# Fitting a nanobody to an EthD family reductase

A phenylalanine projects from a helix of the target, an EthD family reductase, and meets side chains from two loops of a nanobody, CDR1 and CDR3. The nanobody's CDR2 and framework cover more of that helical surface, while CDR3 also runs alongside a target strand.

Target sequence: MAKLLVVYDQPTNKEGFDAHYFGTHIPLAEKLPNVKSVQANRVLGVQNSDLNPYLVVQIEFDNMEELNQNMGSPQGKELTADGKNLMEFISKPPTIMIVD

Starting binder: QVQLVESGGGLVQAGGSLRLSCAVSGRTSGIIVAGWFRQAPGKEREFVATIVWSSGTTLYADSVKGRFTISRDTAKNMVFLQMNSLKIEDTALYYCAVYREESSGNPFLAVIKMYWGQGTQVTVSS

In silico complex, binder last:
């Protein structure tokens, strides 16, 4: 199992972010050719940290090979390119981690 | 469970108008965003419009901006799409969707879950 863990900090424009993210961005992630799951979570609280995250997204693949193939696909490139459109509503790019 | 039922589709001449409705029932608390998507024959499903449930903030696909208007009635849990100046390329199966913020087993995270309707057909003829 391999996951992309994507963390968005508090947007400068929450309403614009939500409209775009759920209308355009997350459906692009669901188009990935062999994605196992896409899960979005609203952050309700943080412990032991000064971080102020807003949304956490997990994109699950069967293994690292599938992760690399999906993210390198035309659909994966389209998803990555849409990240530019989200920058209108956030002050910095999301933190992206690969976890197992 | 959340259930979505679309209505208002049909056959219309180019330049005409239709109004789509979506009734949301079941567990309707926690809706954060509603939207319309469409799928034409032989094409992938595509974004049409979204509305933020609480504020009414909207976003439209470039292909429909100025012609389509999304709205919602939060008291009746209804989502609408007013489609004006319809074109042949607007022919598609139109789906209503909502995103709902739901409790999870994790006290630090709420799950955002997407629900879809069955779709309503819009056919635009010359």
């Amino acid at each position: 199992m391999a996951k992309l863990l994507v963390v968005y900090d508090q947007p400068t424009n929450k309403e614009g972010f939500d409209a775009h993210y759920f209308g355009t961005h997350i459906p692009l992630a669901e188009k990935l050719p062999n994605v196992k799951s896409v899960q979005a979570n609203r952050v309700l609280g943080v412990q032991n940290s000064d971080l102020n995250p807003y949304l956490v997204v997990q994109i699950e693949f069967d293994n690292m090979e599938e992760l690399n193939q999906n993210m390198g696909s035309p659909q994966g490139k389209e998803l990555t390119a849409d990240g530019k459109n989200l920058m209108e509503f956030i002050s910095k790019p999301p933190t992206i981690m690969i976890v197992d | 469970q959340v259930q979505l039922v679309e209505s208002g589709g049909g056959l219309v001449q180019a330049g005409g108008s239709l109004r789509l409705s979506c009734a949301v029932s079941g567990r309707t608390s926690g809706i954060i965003v509603a939207g319309w998507f469409r799928q034409a024959p032989g094409k992938e499903r595509e974004f049409v419009a979204t509305i933020v449930w609480s504020s009414g903030t909207t976003l439209y696909a470039d292909s429909v901006k100025g012609r389509f208007t999304i709205s919602r009635d939060t008291a009746k849990n209804m989502v609408f799409l007013q489609m004006n100046s319809l074109k042949i390329e607007d022919t598609a199966l139109y789906y209503c969707a909502v995103y709902r913020e739901e409790s999870s087993g994790n006290p630090f995270l709420a799950v955002i879950k997407m629900y879809w309707g069955q779709g309503t057909q819009v056919t635009v003829s010359s």

Every structure and reported effect comes from a computed picture of the interface, not from measurement. Residues are numbered sequentially along each chain, not by an antibody convention. All swaps are made in the binder, each time on the incumbent, the best design so far.

## 1. Position 99

The binder with phenylalanine in place of Tyr99 is predicted to bind more avidly than the starting design, and becomes the incumbent. This CDR3 ring still rests on target Phe22 and Ile26, but gives up a hydrogen bond to the Phe22 backbone. That bond may not have repaid the cost of taking the hydroxyl out of water.

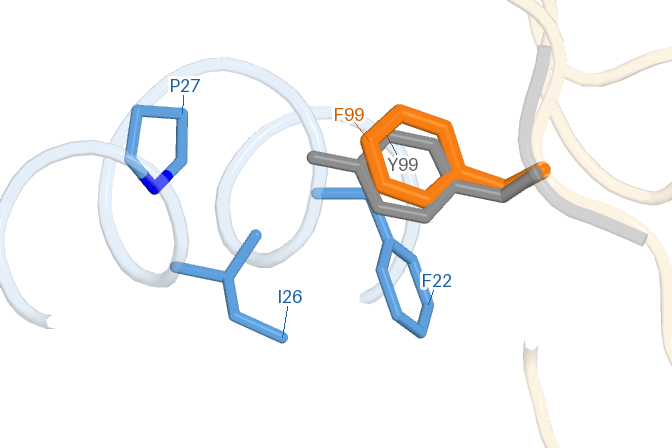
Phenylalanine (orange) in place of binder Tyr99 (gray), with target Phe22, Ile26 and Pro27 in blue. In every panel, a dashed line is a polar contact in that particular model; the text counts only contacts that most of the models share.

## 2. Positions 99 and 109

Built from the incumbent with proline in place of Phe99 and isoleucine in place of Leu109, this design is the weaker predicted binder. Both CDR3 positions lose a partner: target Ile26 for position 99, and target Val43 for 109. Binder Val33 also leaves target Phe22. Thinner packing is a plausible cause, though either swap could be responsible.

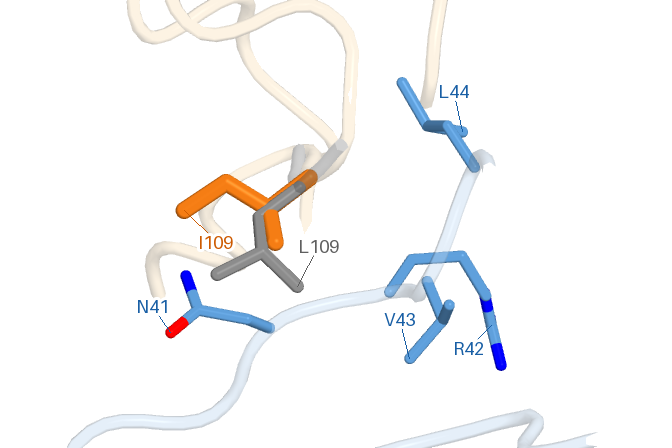
Isoleucine in place of Leu109, with target Asn41, Arg42, Val43 and Leu44.

## 3. Position 110

Relative to the incumbent, glutamine in place of Ala110 makes the modelled interaction weaker. This CDR3 residue keeps its backbone hydrogen bonds to target Asn41 and Arg42 and still lies against target Leu44, so the contacts do not explain the loss.

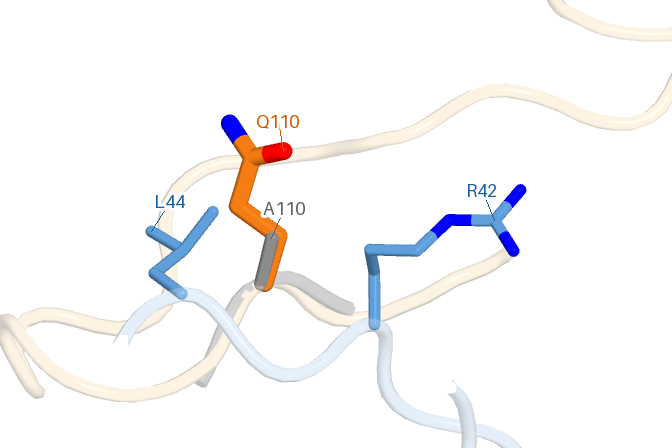
Glutamine in place of Ala110, with target Arg42 and Leu44.

## 4. Positions 59 and 99

For phenylalanine in place of Leu59 and valine in place of Phe99, the computed verdict is an impaired binder. In CDR2, the new ring keeps target Ala19 but trades His20 for Gly16. The short valine no longer reaches target Ile26, and binder Thr50 and Val52 lose their hold on target Ala19. Together the swaps seem to seat the binder less well on the helix.

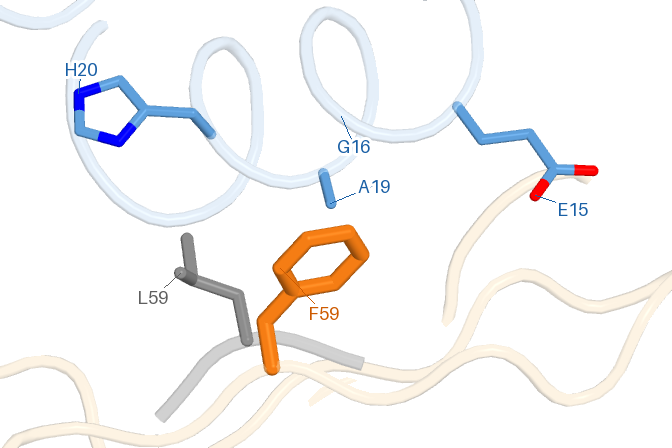
Phenylalanine in place of Leu59, with target Glu15, Gly16, Ala19 and His20.

## 5. Positions 33 and 112

With isoleucine in place of Val33 and methionine in place of Ile112, the predicted hold is far looser than the incumbent's. In CDR1, Ile33 keeps target Asp18 but loses Phe22. In CDR3, Met112 retains its backbone bond to target Ala40, while its packing shifts from that residue to Asn41. Both swaps border target Phe22, suggesting that shape matters around this ring.

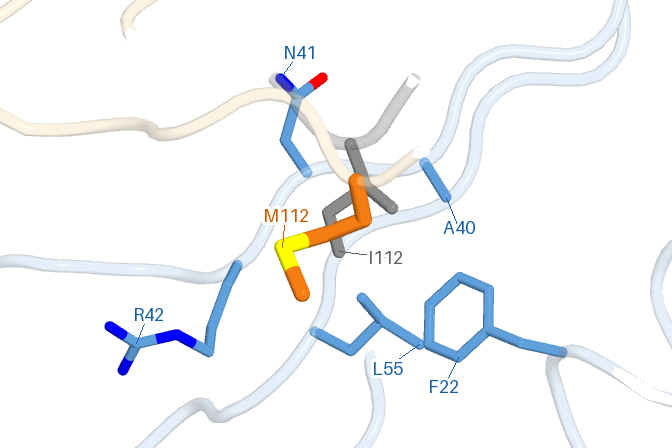
Methionine in place of Ile112, with target Phe22, Ala40, Asn41, Arg42 and Leu55.

## 6. Position 101

Here the swap is aspartate in place of Glu101, and predicted binding worsens greatly. Either acid at this CDR3 position lies against target Arg42 and forms a salt bridge with it. Aspartate is one carbon shorter and may strain to pair, but the contacts themselves show no cause.

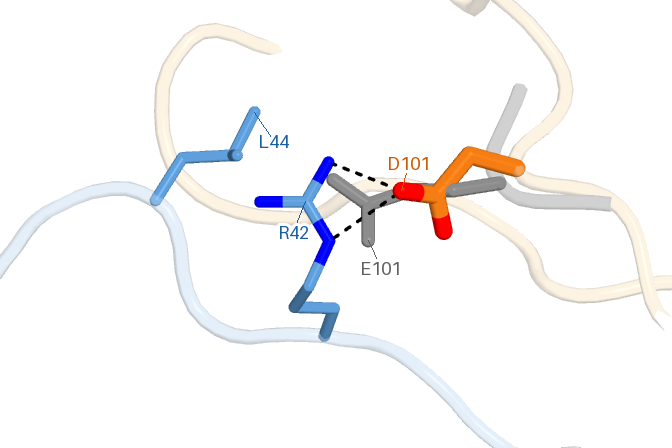
Aspartate in place of Glu101, with target Arg42 and Leu44.

## 7. Positions 52 and 55

The binder with threonine in place of Val52 and lysine in place of Ser55 is expected to bind about as avidly as the incumbent, which stays. In CDR2, Thr52 and Thr57 gain hydrogen bonds to target Glu15, while the lysine touches it without forming a salt bridge. The new bonds may merely replace bonds to water.

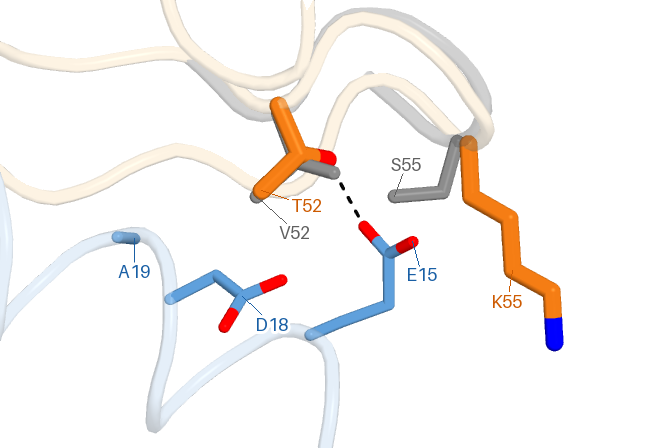
Threonine in place of Val52 and lysine in place of Ser55, with target Glu15, Asp18 and Ala19.

## 8. Positions 55 and 111

Built with glycine in place of Ser55 and glutamate in place of Val111, this design is a stronger predicted binder than the incumbent. Both swaps are carried forward. The Gly55 backbone now hydrogen-bonds to target Glu15, as does binder Thr57, perhaps because glycine lets CDR2 turn more freely. In CDR3, valine only grazed target Ala40 and Asn41, whereas glutamate settles against Gln39. Binder Ala110 loses its bond to target Asn41. Neither swap can be credited alone.

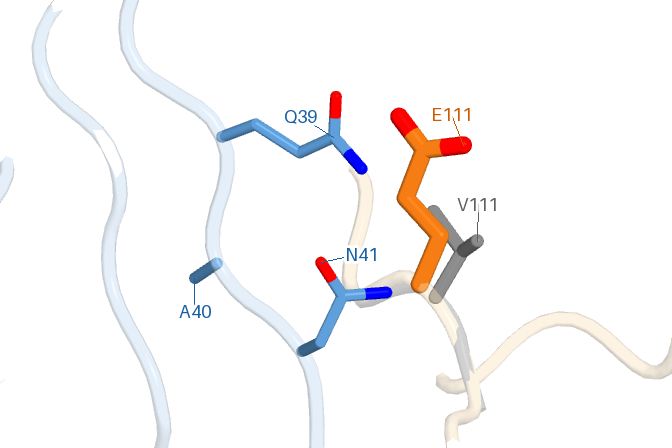
Glutamate in place of Val111, with target Gln39, Ala40 and Asn41.

## 9. Positions 55 and 59

Relative to the new incumbent, glutamate in place of Gly55 and tyrosine in place of Leu59 make the computed interaction weaker. Glu55 brings a negative charge close to target Glu15, and the hydrogen bonds from binder positions 55 and 57 disappear. Repulsion and lost bonds probably outweigh the tyrosine's new hydrogen bond to target His20.

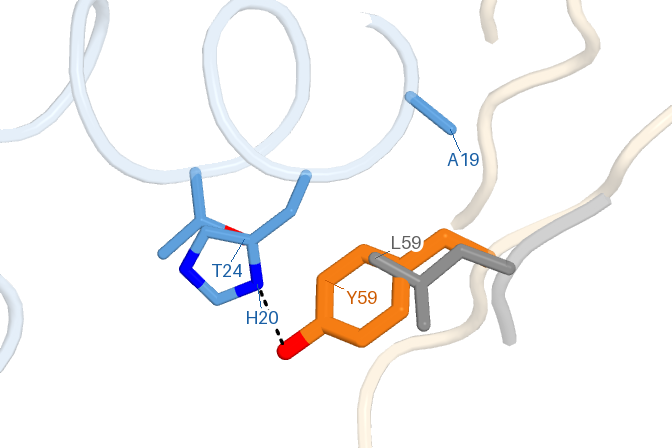
Tyrosine in place of Leu59, with target Ala19, His20 and Thr24.

## 10. Positions 99 and 112

For tyrosine in place of Phe99 and serine in place of Ile112, the predicted verdict is a severely impaired binder. Serine preserves the backbone bond to target Ala40 but loses all of isoleucine's packing against target Phe22, Ala40 and Arg42. The resulting gap is a likely cause. Tyrosine keeps the ring's contacts, but it trailed phenylalanine in design 1 and may share the blame.

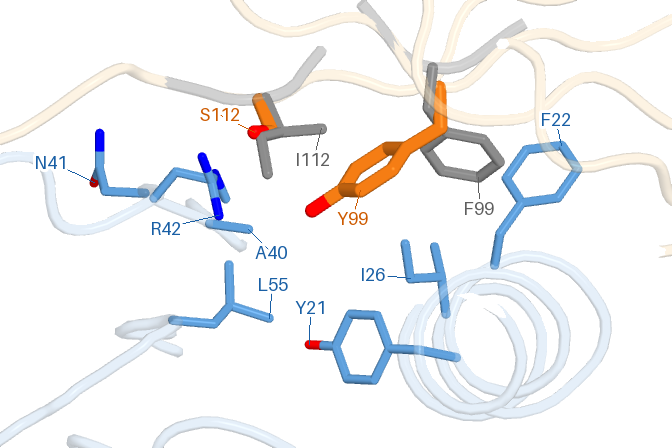
Serine in place of Ile112 and tyrosine in place of Phe99, with target residues including Phe22, Ile26, Ala40 and Arg42.

## 11. Position 110

With leucine in place of Ala110, the modelled hold is about as firm as that of the incumbent, which stays. Leucine keeps the contacts with target Arg42 and Leu44, and its backbone regains the bond to Asn41, while binder Glu111 leaves target Gln39. The extra bulk apparently fits without adding much.

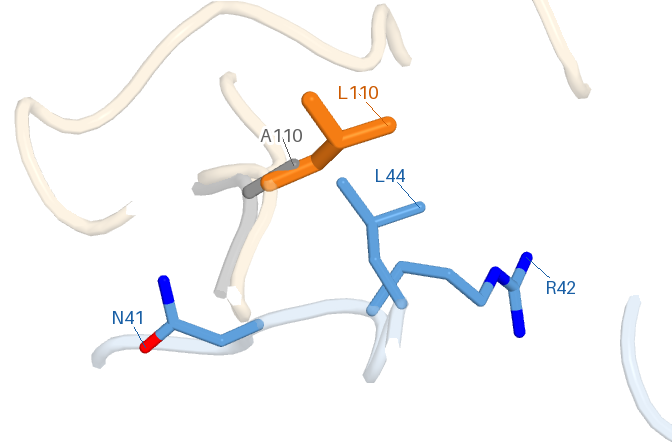
Leucine in place of Ala110, with target Asn41, Arg42 and Leu44.

## 12. Positions 99 and 106

Here the swaps are arginine in place of Phe99 and serine in place of Asn106, and predicted binding roughly holds. Neither is kept. Arginine lies on target Phe22, bonds to its backbone and forms a salt bridge with Glu30, but leaves Ile26. Losses elsewhere, including binder Glu44's salt bridge to target Lys31, may offset the gains. CDR3 position 106 only brushes target Leu44 either way.

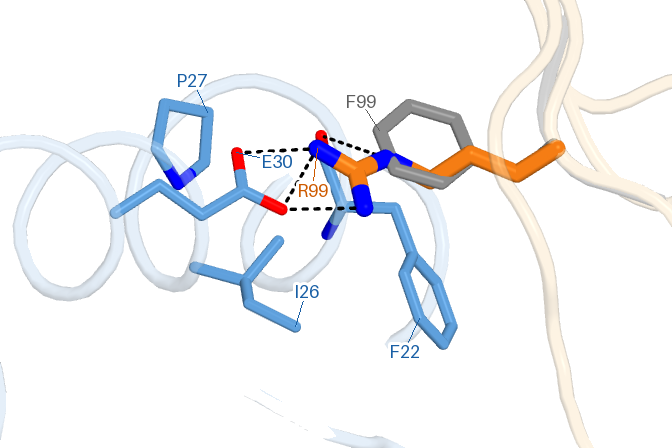
Arginine in place of Phe99, with target Phe22, Ile26, Pro27 and Glu30.

## 13. Position 33

The binder with isoleucine in place of Val33 is expected to bind less avidly than the incumbent. Both side chains touch target Asp18 and Phe22, so the contacts offer no explanation, though the added carbon may crowd the site. This swap may therefore account for part of the loss in design 5.

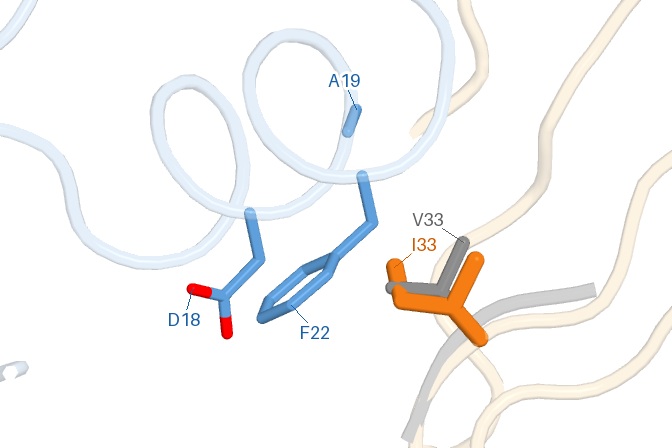
Isoleucine in place of Val33, with target Asp18, Ala19 and Phe22.

## 14. Positions 59 and 114

Built with alanine in place of Leu59 and arginine in place of Met114, this design is the stronger predicted binder and replaces the incumbent. In CDR3, methionine scarcely reached target Glu30, whereas arginine forms a salt bridge with it. Alanine keeps target Ala19 and releases His20. The charge pair is an appealing explanation, but neither swap is tested alone.

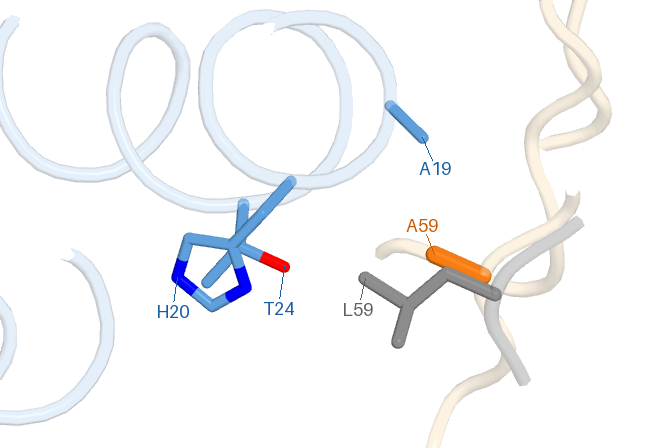
Alanine in place of Leu59, with target Ala19, His20 and Thr24.

## 15. Positions 59 and 99

Relative to this incumbent, glycine in place of Ala59 and isoleucine in place of Phe99 make the predicted interaction far weaker. Glycine has no lasting contact with the target, and binder Thr50 loses its bond to the backbone of target Ala19. Isoleucine still touches target Phe22, but a branched chain may fit there less well than a flat ring. New contacts elsewhere, such as binder Ser54's bond to target Glu15, do not appear to compensate.

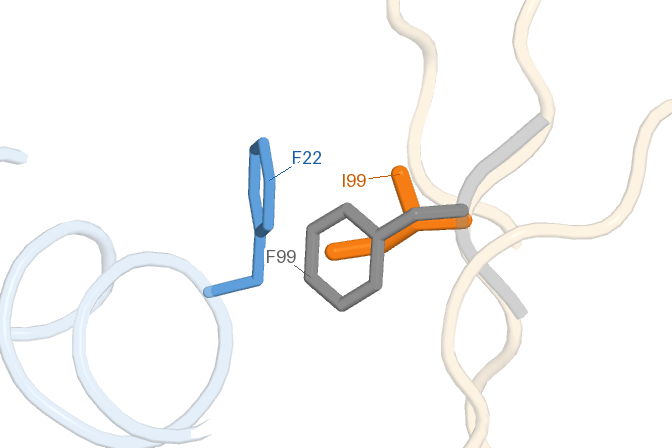
Isoleucine in place of Phe99, with target Phe22.

## 16. Positions 111 and 114

For alanine in place of Glu111 and glutamine in place of Arg114, the computed verdict is a roughly equivalent binder, and the incumbent stays. Alanine gives up target Gln39, while binder Ala110 recovers its bond to target Asn41. Glutamine replaces the salt bridge to target Glu30 with a hydrogen bond, suggesting that a neutral polar partner can serve there.

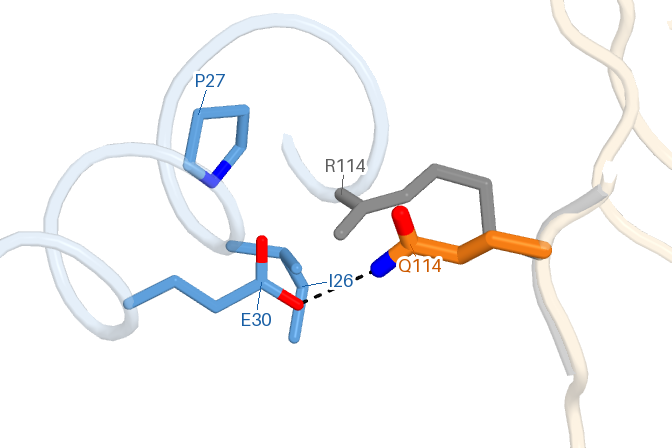
Glutamine in place of Arg114, with target Ile26, Pro27 and Glu30.

## What this target wants

The best overall is design 14, predicted to bind far better than the start. It carries the new residues Gly55, Ala59, Phe99, Glu111 and Arg114.

Final binder: QVQLVESGGGLVQAGGSLRLSCAVSGRTSGIIVAGWFRQAPGKEREFVATIVWSGGTTAYADSVKGRFTISRDTAKNMVFLQMNSLKIEDTALYYCAVFREESSGNPFLAEIKRYWGQGTQVTVSS

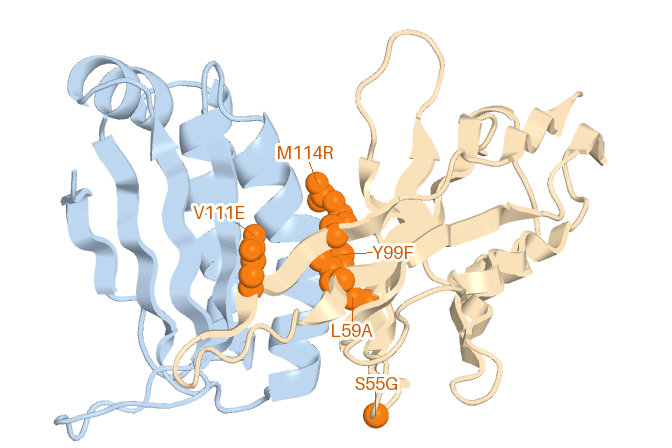
The final complex, with the target pale blue, the binder pale orange and side chains that differ from the start as orange spheres.

The predictions favor a closely fitted hydrophobic cluster around target Phe22, with binder Val33, Phe99 and Ile112. Along the target strand, they favor backbone pairing from CDR3 positions 108, 110 and 112, alanine or leucine at 110, and glutamate at 101 facing target Arg42. At the edges, the preferred designs offer target Glu15 hydrogen bonds from binder Gly55 and Thr57, and give target Glu30 a long hydrogen-bond donor at binder position 114.

Single swaps argue against Ile33, Tyr99, Gln110 and especially Asp101 in the binder. With less certainty, paired swaps argue against an acid at 55, glycine or an aromatic ring at 59, proline, valine or isoleucine at 99, and serine or methionine at 112.